Engineer: How does a binder grip a helical surface where methionines, leucines and aromatic rings lie among charged and polar side chains? The target is a phasin family protein from Geminicoccus, possibly just one domain of it, and the binder is a 92-residue minibinder.

Target: MDGSNQLLTWWHAWLRLPLTLSAESLRFASRRCTAHADNMAALATCTSVREAAELQSAFTQRMLADYRDEAELLMREASEAVPSSRAA

Starting binder: NNEKKKILLLVRLTFILDAVQFAVMAGGPKNFEEIMKIVRKVLKENGISEEVIEETETKSKKAAKDEKDPKDIITIVMLTLRKVAVKAILKN

Predicted starting complex, target first:
């Protein structure tokens, strides 16, 4: 009886990481799509190339920050999925 | 019309920058050479000229010379790429 519960526990632990990372990856992709939509909406009000380049510079800075945040989040999620063990 | 073409190229560049960042993050690179290998591949796939690719590599290699943290190397490469590509778009 306890063996089947341990197997289900192992299955959830080993399945949980791929599902968690996949879900976060999809949410991140959605955030990137939203950022591009916002960029296009802002560009619709631009009347010069210089103005468009300034907006693109601002979106590039946001993109770099978003990727840095995402990398940190994925690393945290991966480390949390590893079965913890206590010293001694 | 020429101005509209440049704006469209800037929009396209934004998507290319995002594609490069994604590929570098997914690959898990450890140093400048590994990062630049991924960057070159994505840029070629997206029709970026060899001139822009080579200038980006040269300038970012110089700027990242003493940098060891991959996150900082990637930042330098991406900012350099944008700067070089925008210059090429605005040239004519």
């Amino acid at each position: 009886m306890d063996g089947s519960n341990q197997l289900l526990t192992w299955w959830h632990a080993w399945l949980r990481l791929p599902l968690t990372l996949s879900a976060e990856s999809l949410r991140f992709a959605s955030r990137r799509c939203t950022a591009h939509a916002d960029n296009m909406a802002a560009l619709a009000t631009c009347t010069s190339v210089r103005e468009a380049a300034e907006l693109q510079s601002a979106f590039t800075q946001r993109m770099l920050a978003d990727y840095r945040d995402e990398a940190e989040l994925l690393m945290r999620e991966a480390s949390e999925a590893v079965p913890s063990s206590r010293a001694a | 019309n020429n101005e509209k073409k440049k704006i469209l190229l800037l929009v396209r560049l934004t998507f290319i920058l995002d594609a490069v960042q994604f590929a570098v993050m997914a690959g898990g690179p450890k140093n400048f050479e590994e990062i630049m290998k991924i960057v070159r591949k994505v840029l070629k796939e997206n029709g970026i000229s060899e001139e822009v690719i080579e200038e980006t590599e040269t300038k970012s290699k110089k700027a990242a010379k003493d940098e060891k943290d991959p996150k900082d190397i990637i930042t330098i490469v991406m900012l350099t790429l944008r700067k070089v590509a925008v210059k090429a778009i605005l040239k004519n």

Analyst: It has to cover greasy patches while giving buried polar groups a partner. The starting design approaches with helices 1 and 4. All structures and outcomes here are computed, not measured. Each variant is compared with the parent sequence, the best design up to that point.

Engineer: What happens with F15I in helix 1 and R82K in helix 4?

Analyst: Predicted binding is reduced. F15 lies against target H36 and M40, whereas isoleucine reaches only M40. Lysine still touches target Q56 but loses arginine's hydrogen bond to it and the contacts with S57 and T60. Either loss could matter.

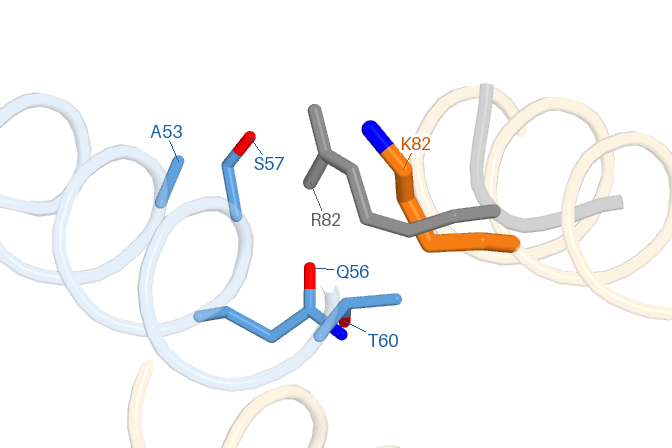
R82K near target Q56, S57 and T60, with the old side chain gray, the new one orange and target residues blue. The close-ups each come from a single predicted structure, whose polar contacts are dashed; the text follows the consensus of the predictions, so the two can differ.

Engineer: What about V11L in helix 1 with T75I in helix 4?

Analyst: Computed binding goes up, and both are carried forward. Valine hardly reaches target M40 and L43, while the longer leucine settles against both. Position 75 only grazes target L64 and R68 either way. Better hydrophobic packing at 11 is the likelier explanation, though it is not isolated.

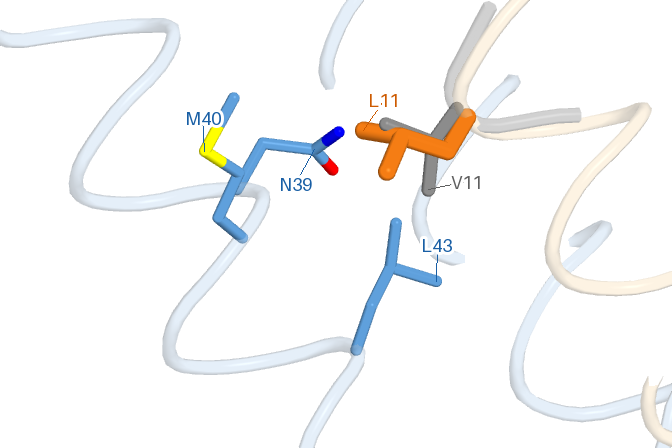
V11L beside target N39, M40 and L43.

Engineer: And L10A with F22L, both in helix 1?

Analyst: The pair is predicted to be severely damaging, leaving no reliable binding arrangement. In the parent sequence, L10 covers target A52 and A53, and F22 meets target Y67. Both substitutions remove hydrophobic surface, so the blame cannot be assigned.

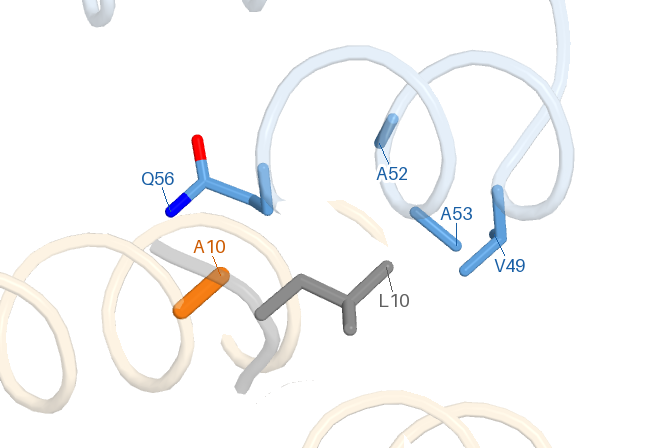
L10A with target V49, A52, A53 and Q56.

Engineer: How do D18W and R82T fare?

Analyst: They are strongly disfavored by the calculation, which cannot place the binder with confidence. D18 forms a salt bridge with target R32 and hydrogen bonds to H36 and Y67. R82 bonds to target Q56 and the A53 backbone. Tryptophan lacks the charge and threonine the reach, so both polar networks probably suffer.

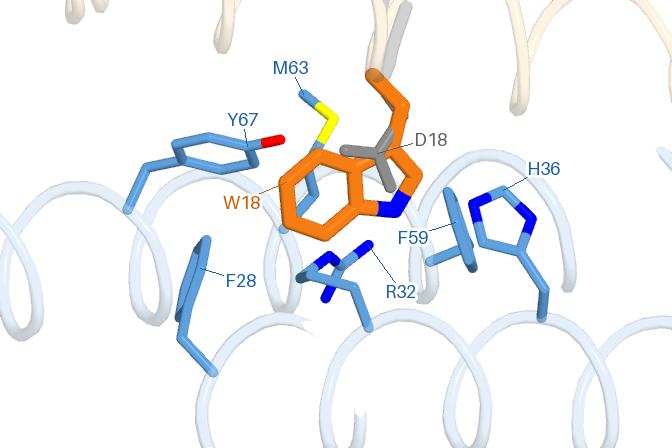
D18W laid onto the earlier design's pose, near target R32, H36 and Y67.

Engineer: What does T14W do alone?

Analyst: Predicted binding is sharply reduced, with no dependable pose. T14 sits midway along helix 1, against target F59. The large indole presumably cannot fit where the helices approach closely.

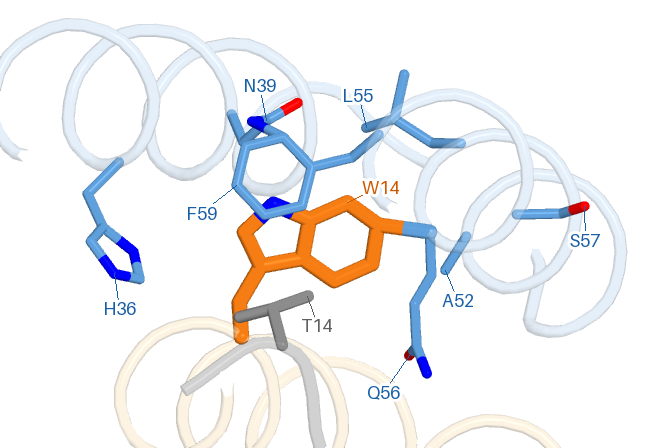
T14W among target H36, N39, Q56 and F59.

Engineer: What of F22W, together with L90V in helix 4?

Analyst: Predicted binding is essentially unchanged, so the parent sequence stays. Tryptophan keeps the contact with target Y67 and adds target F28, while position 90 only brushes target V49 with either side chain. The extra aromatic contact brings no evident gain.

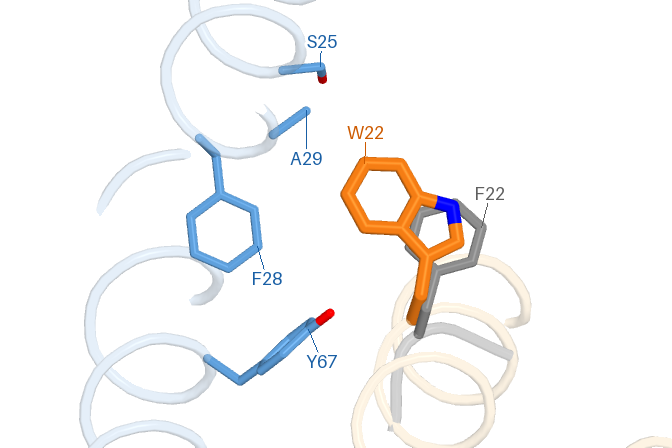
F22W near target F28 and Y67.

Engineer: How about T14I?

Analyst: Computed binding goes down steeply, and the pose becomes uncertain. Isoleucine swaps the hydroxyl of the threonine beside target F59 for a larger hydrocarbon branch. Taken with tryptophan, this suggests a spot that is cramped, prefers some polarity, or both.

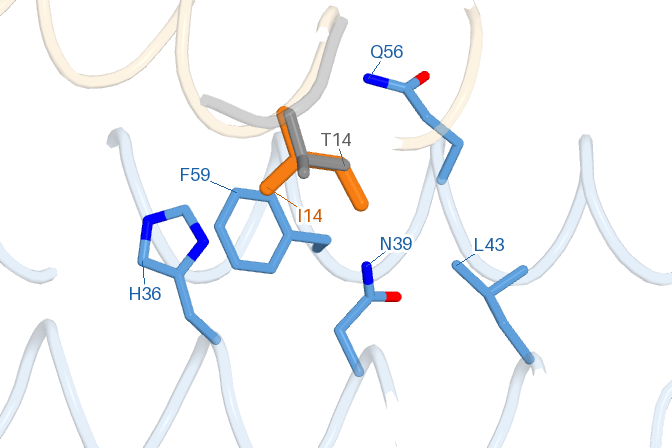
T14I laid onto the earlier design's pose, near target N39, Q56 and F59.

Engineer: And E3W, at the start of helix 1?

Analyst: It is predicted to be tolerated, without a gain worth keeping. Glutamate rests against target V49, and tryptophan makes only glancing contact. This edge of the interface seems to contribute little.

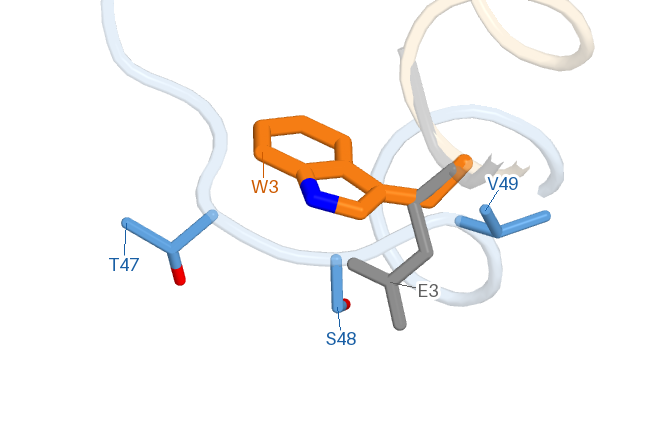
E3W beside target T47, S48 and V49.

Engineer: What if L10A is paired with Q21R?

Analyst: That variant is predicted to bind far more weakly, and no trustworthy complex emerges. Alanine shortens the side chain covering target A52 and A53, and arginine brings charge to where Q21 meets target M63 and Y67. Two large losses now share L10A, which casts suspicion on it without proving it responsible.

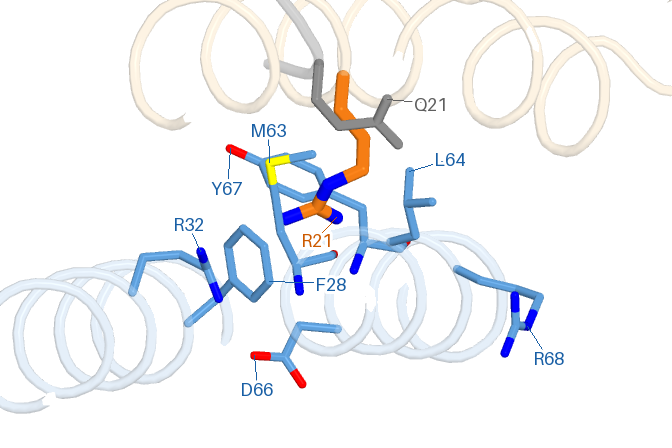
Q21R laid onto the earlier design's pose, near target R32, M63 and Y67.

Engineer: What comes of M25F, further along helix 1?

Analyst: Predicted binding is improved, and F25 joins the parent sequence. Methionine touches only target Y67, whereas the phenyl ring also reaches E70, A71 and L74. Binder D18 loses some contact with Y67, but the broader coverage of the target helix apparently outweighs that.

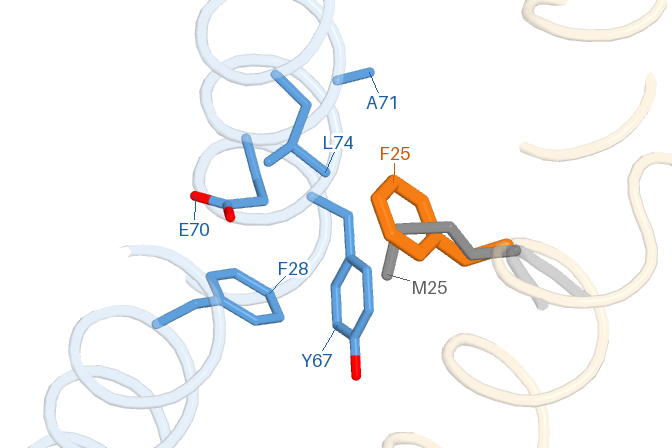
M25F with target Y67, E70, A71 and L74.

Engineer: What about F15I with F22I?

Analyst: Computed binding goes down a long way, with no credible pose. The parent sequence's rings lie against target H36 and M40 from position 15, and target Y67 from position 22. Branched isoleucines may fit those surfaces poorly. F15I has now appeared in two weaker variants, though never alone.

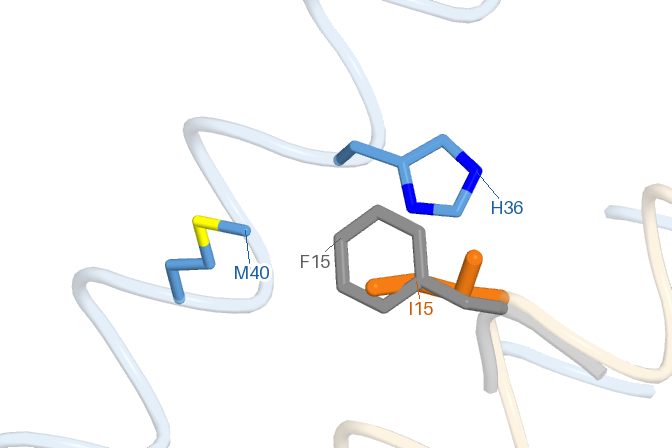
F15I beside target H36 and M40.

Engineer: And F22L with R82N?

Analyst: The combination is predicted to be tolerated, with no real gain, and is not kept. Leucine maintains contact with target Y67. Asparagine loses target S57 but hydrogen bonds to Q56 and T60, so a shorter polar group can serve. The result also points toward L10A in the earlier pairing with F22L, although the parent sequence has since changed.

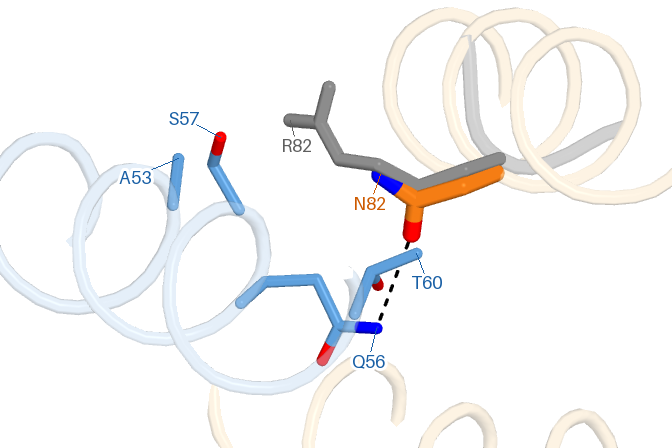
R82N near target Q56, S57 and T60.

Engineer: How does Q21N with R82K compare?

Analyst: Predicted binding is about unchanged, and the parent sequence stands. Asparagine keeps glutamine's contacts with target M63 and Y67. Lysine trades the hydrogen bond to target Q56 for one to S57, still touching Q56 and T60. Lysine is therefore acceptable here, hinting that F15I drove the first variant's loss.

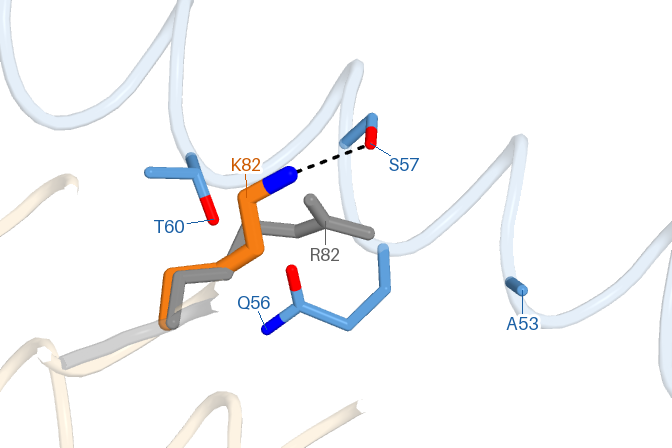
R82K with target A53, Q56, S57 and T60.

Engineer: What do T14S and D18E do together?

Analyst: They are predicted to be advantageous, and both are retained. Serine stays against target F59 and adds a hydrogen bond to Q56. Glutamate preserves the salt bridge to target R32 and the hydrogen bonds to H36 and Y67, and its longer chain makes closer contact with all three. Both plausibly refine the polar fit, but their contributions cannot be separated.

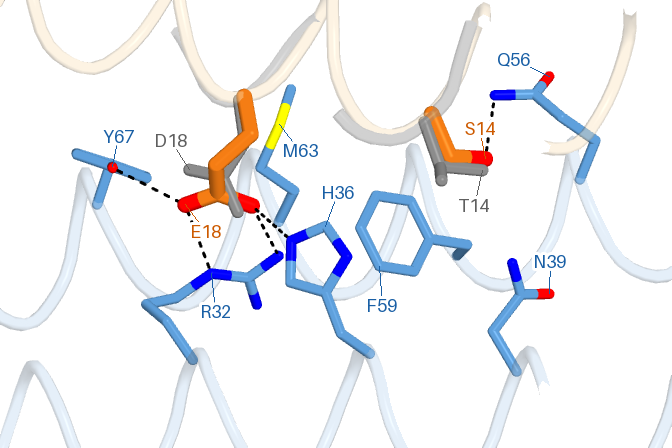
D18E and T14S among target R32, H36, Q56, F59 and Y67.

Engineer: What about S14K with F22D?

Analyst: The calculation heavily disfavors them and finds no convincing pose. Lysine replaces the small serine that bonds to target Q56, and aspartate puts a charge where a ring met target Y67. Crowding at 14 would fit the tryptophan and isoleucine results, though the aspartate may also hurt.

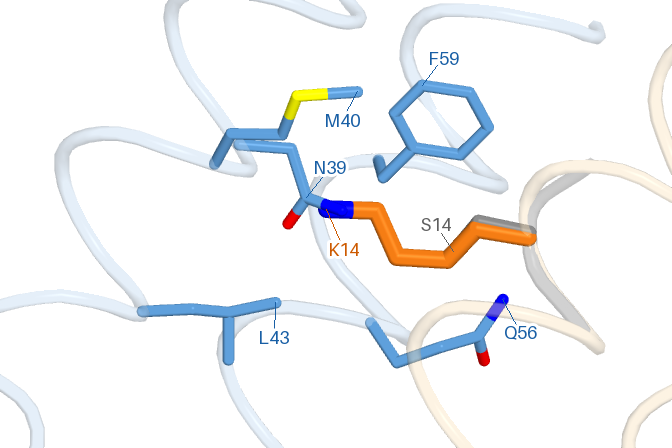
S14K laid onto the earlier design's pose, near target M40, Q56 and F59.

Engineer: And F22S with I75P?

Analyst: Predicted binding is roughly unchanged, so neither is adopted. Serine scarcely reaches target Y67, and proline keeps only a faint contact with target L64, losing R68. The contacts don't explain why removing a ring and putting proline in a helix cost so little.

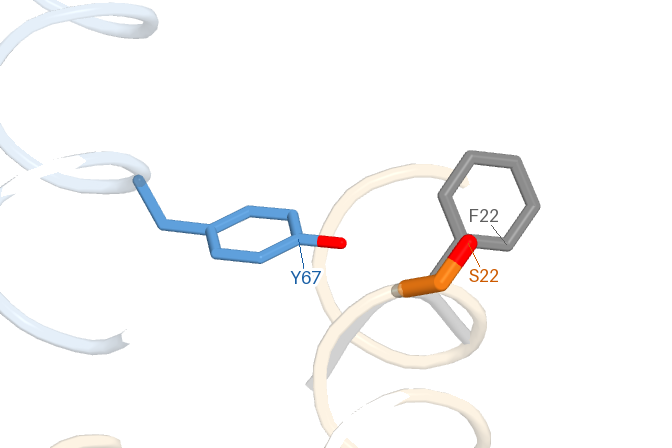
F22S beside target Y67.

Engineer: Which design is best overall?

Analyst: The one carrying V11L, T14S, D18E, M25F and T75I. It has a confidently modelled interface and is predicted to bind much more tightly than the start.

Final binder: NNEKKKILLLLRLSFILEAVQFAVFAGGPKNFEEIMKIVRKVLKENGISEEVIEETETKSKKAAKDEKDPKDIIIIVMLTLRKVAVKAILKN

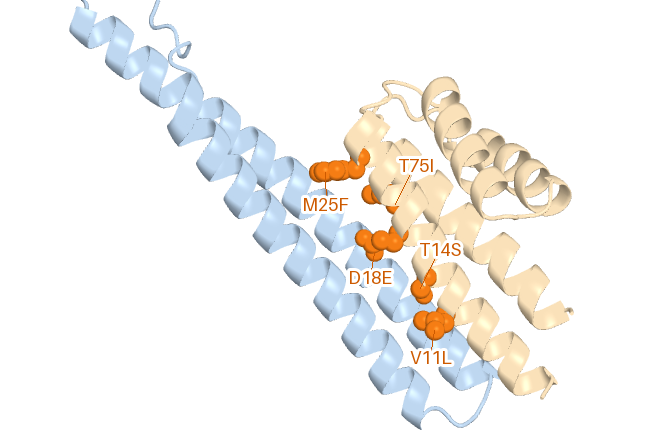
The final complex, with the target pale blue, the binder pale orange and side chains that differ from the start as orange spheres.

Engineer: So what does this target want from a binder?

Analyst: The predictions favor a helix with hydrophobic side chains flanking a polar center. Binder helix 1 carries most of the interface: L10 over target A52 and A53, L11 against M40 and L43, F15 against H36 and M40, and F25 across Y67, E70, A71 and L74. Between them, position 14 suits a small hydroxyl-bearing residue near target Q56 and F59, and position 18 an acid that engages R32, H36 and Y67.

Helix 4 adds M78 and L79 against target L64, both untested, and a hydrogen-bonding side chain at 82, where arginine, lysine or asparagine can serve. Binder positions 3, 22, 75 and 90 look more permissive, and 21 accepts either amide.

The clearest thing to avoid is bulk at 14. On evidence from paired substitutions only, the predictions also discourage shrinking L10, replacing the ring at 15, losing the acid at 18, and introducing arginine at 21 or aspartate at 22.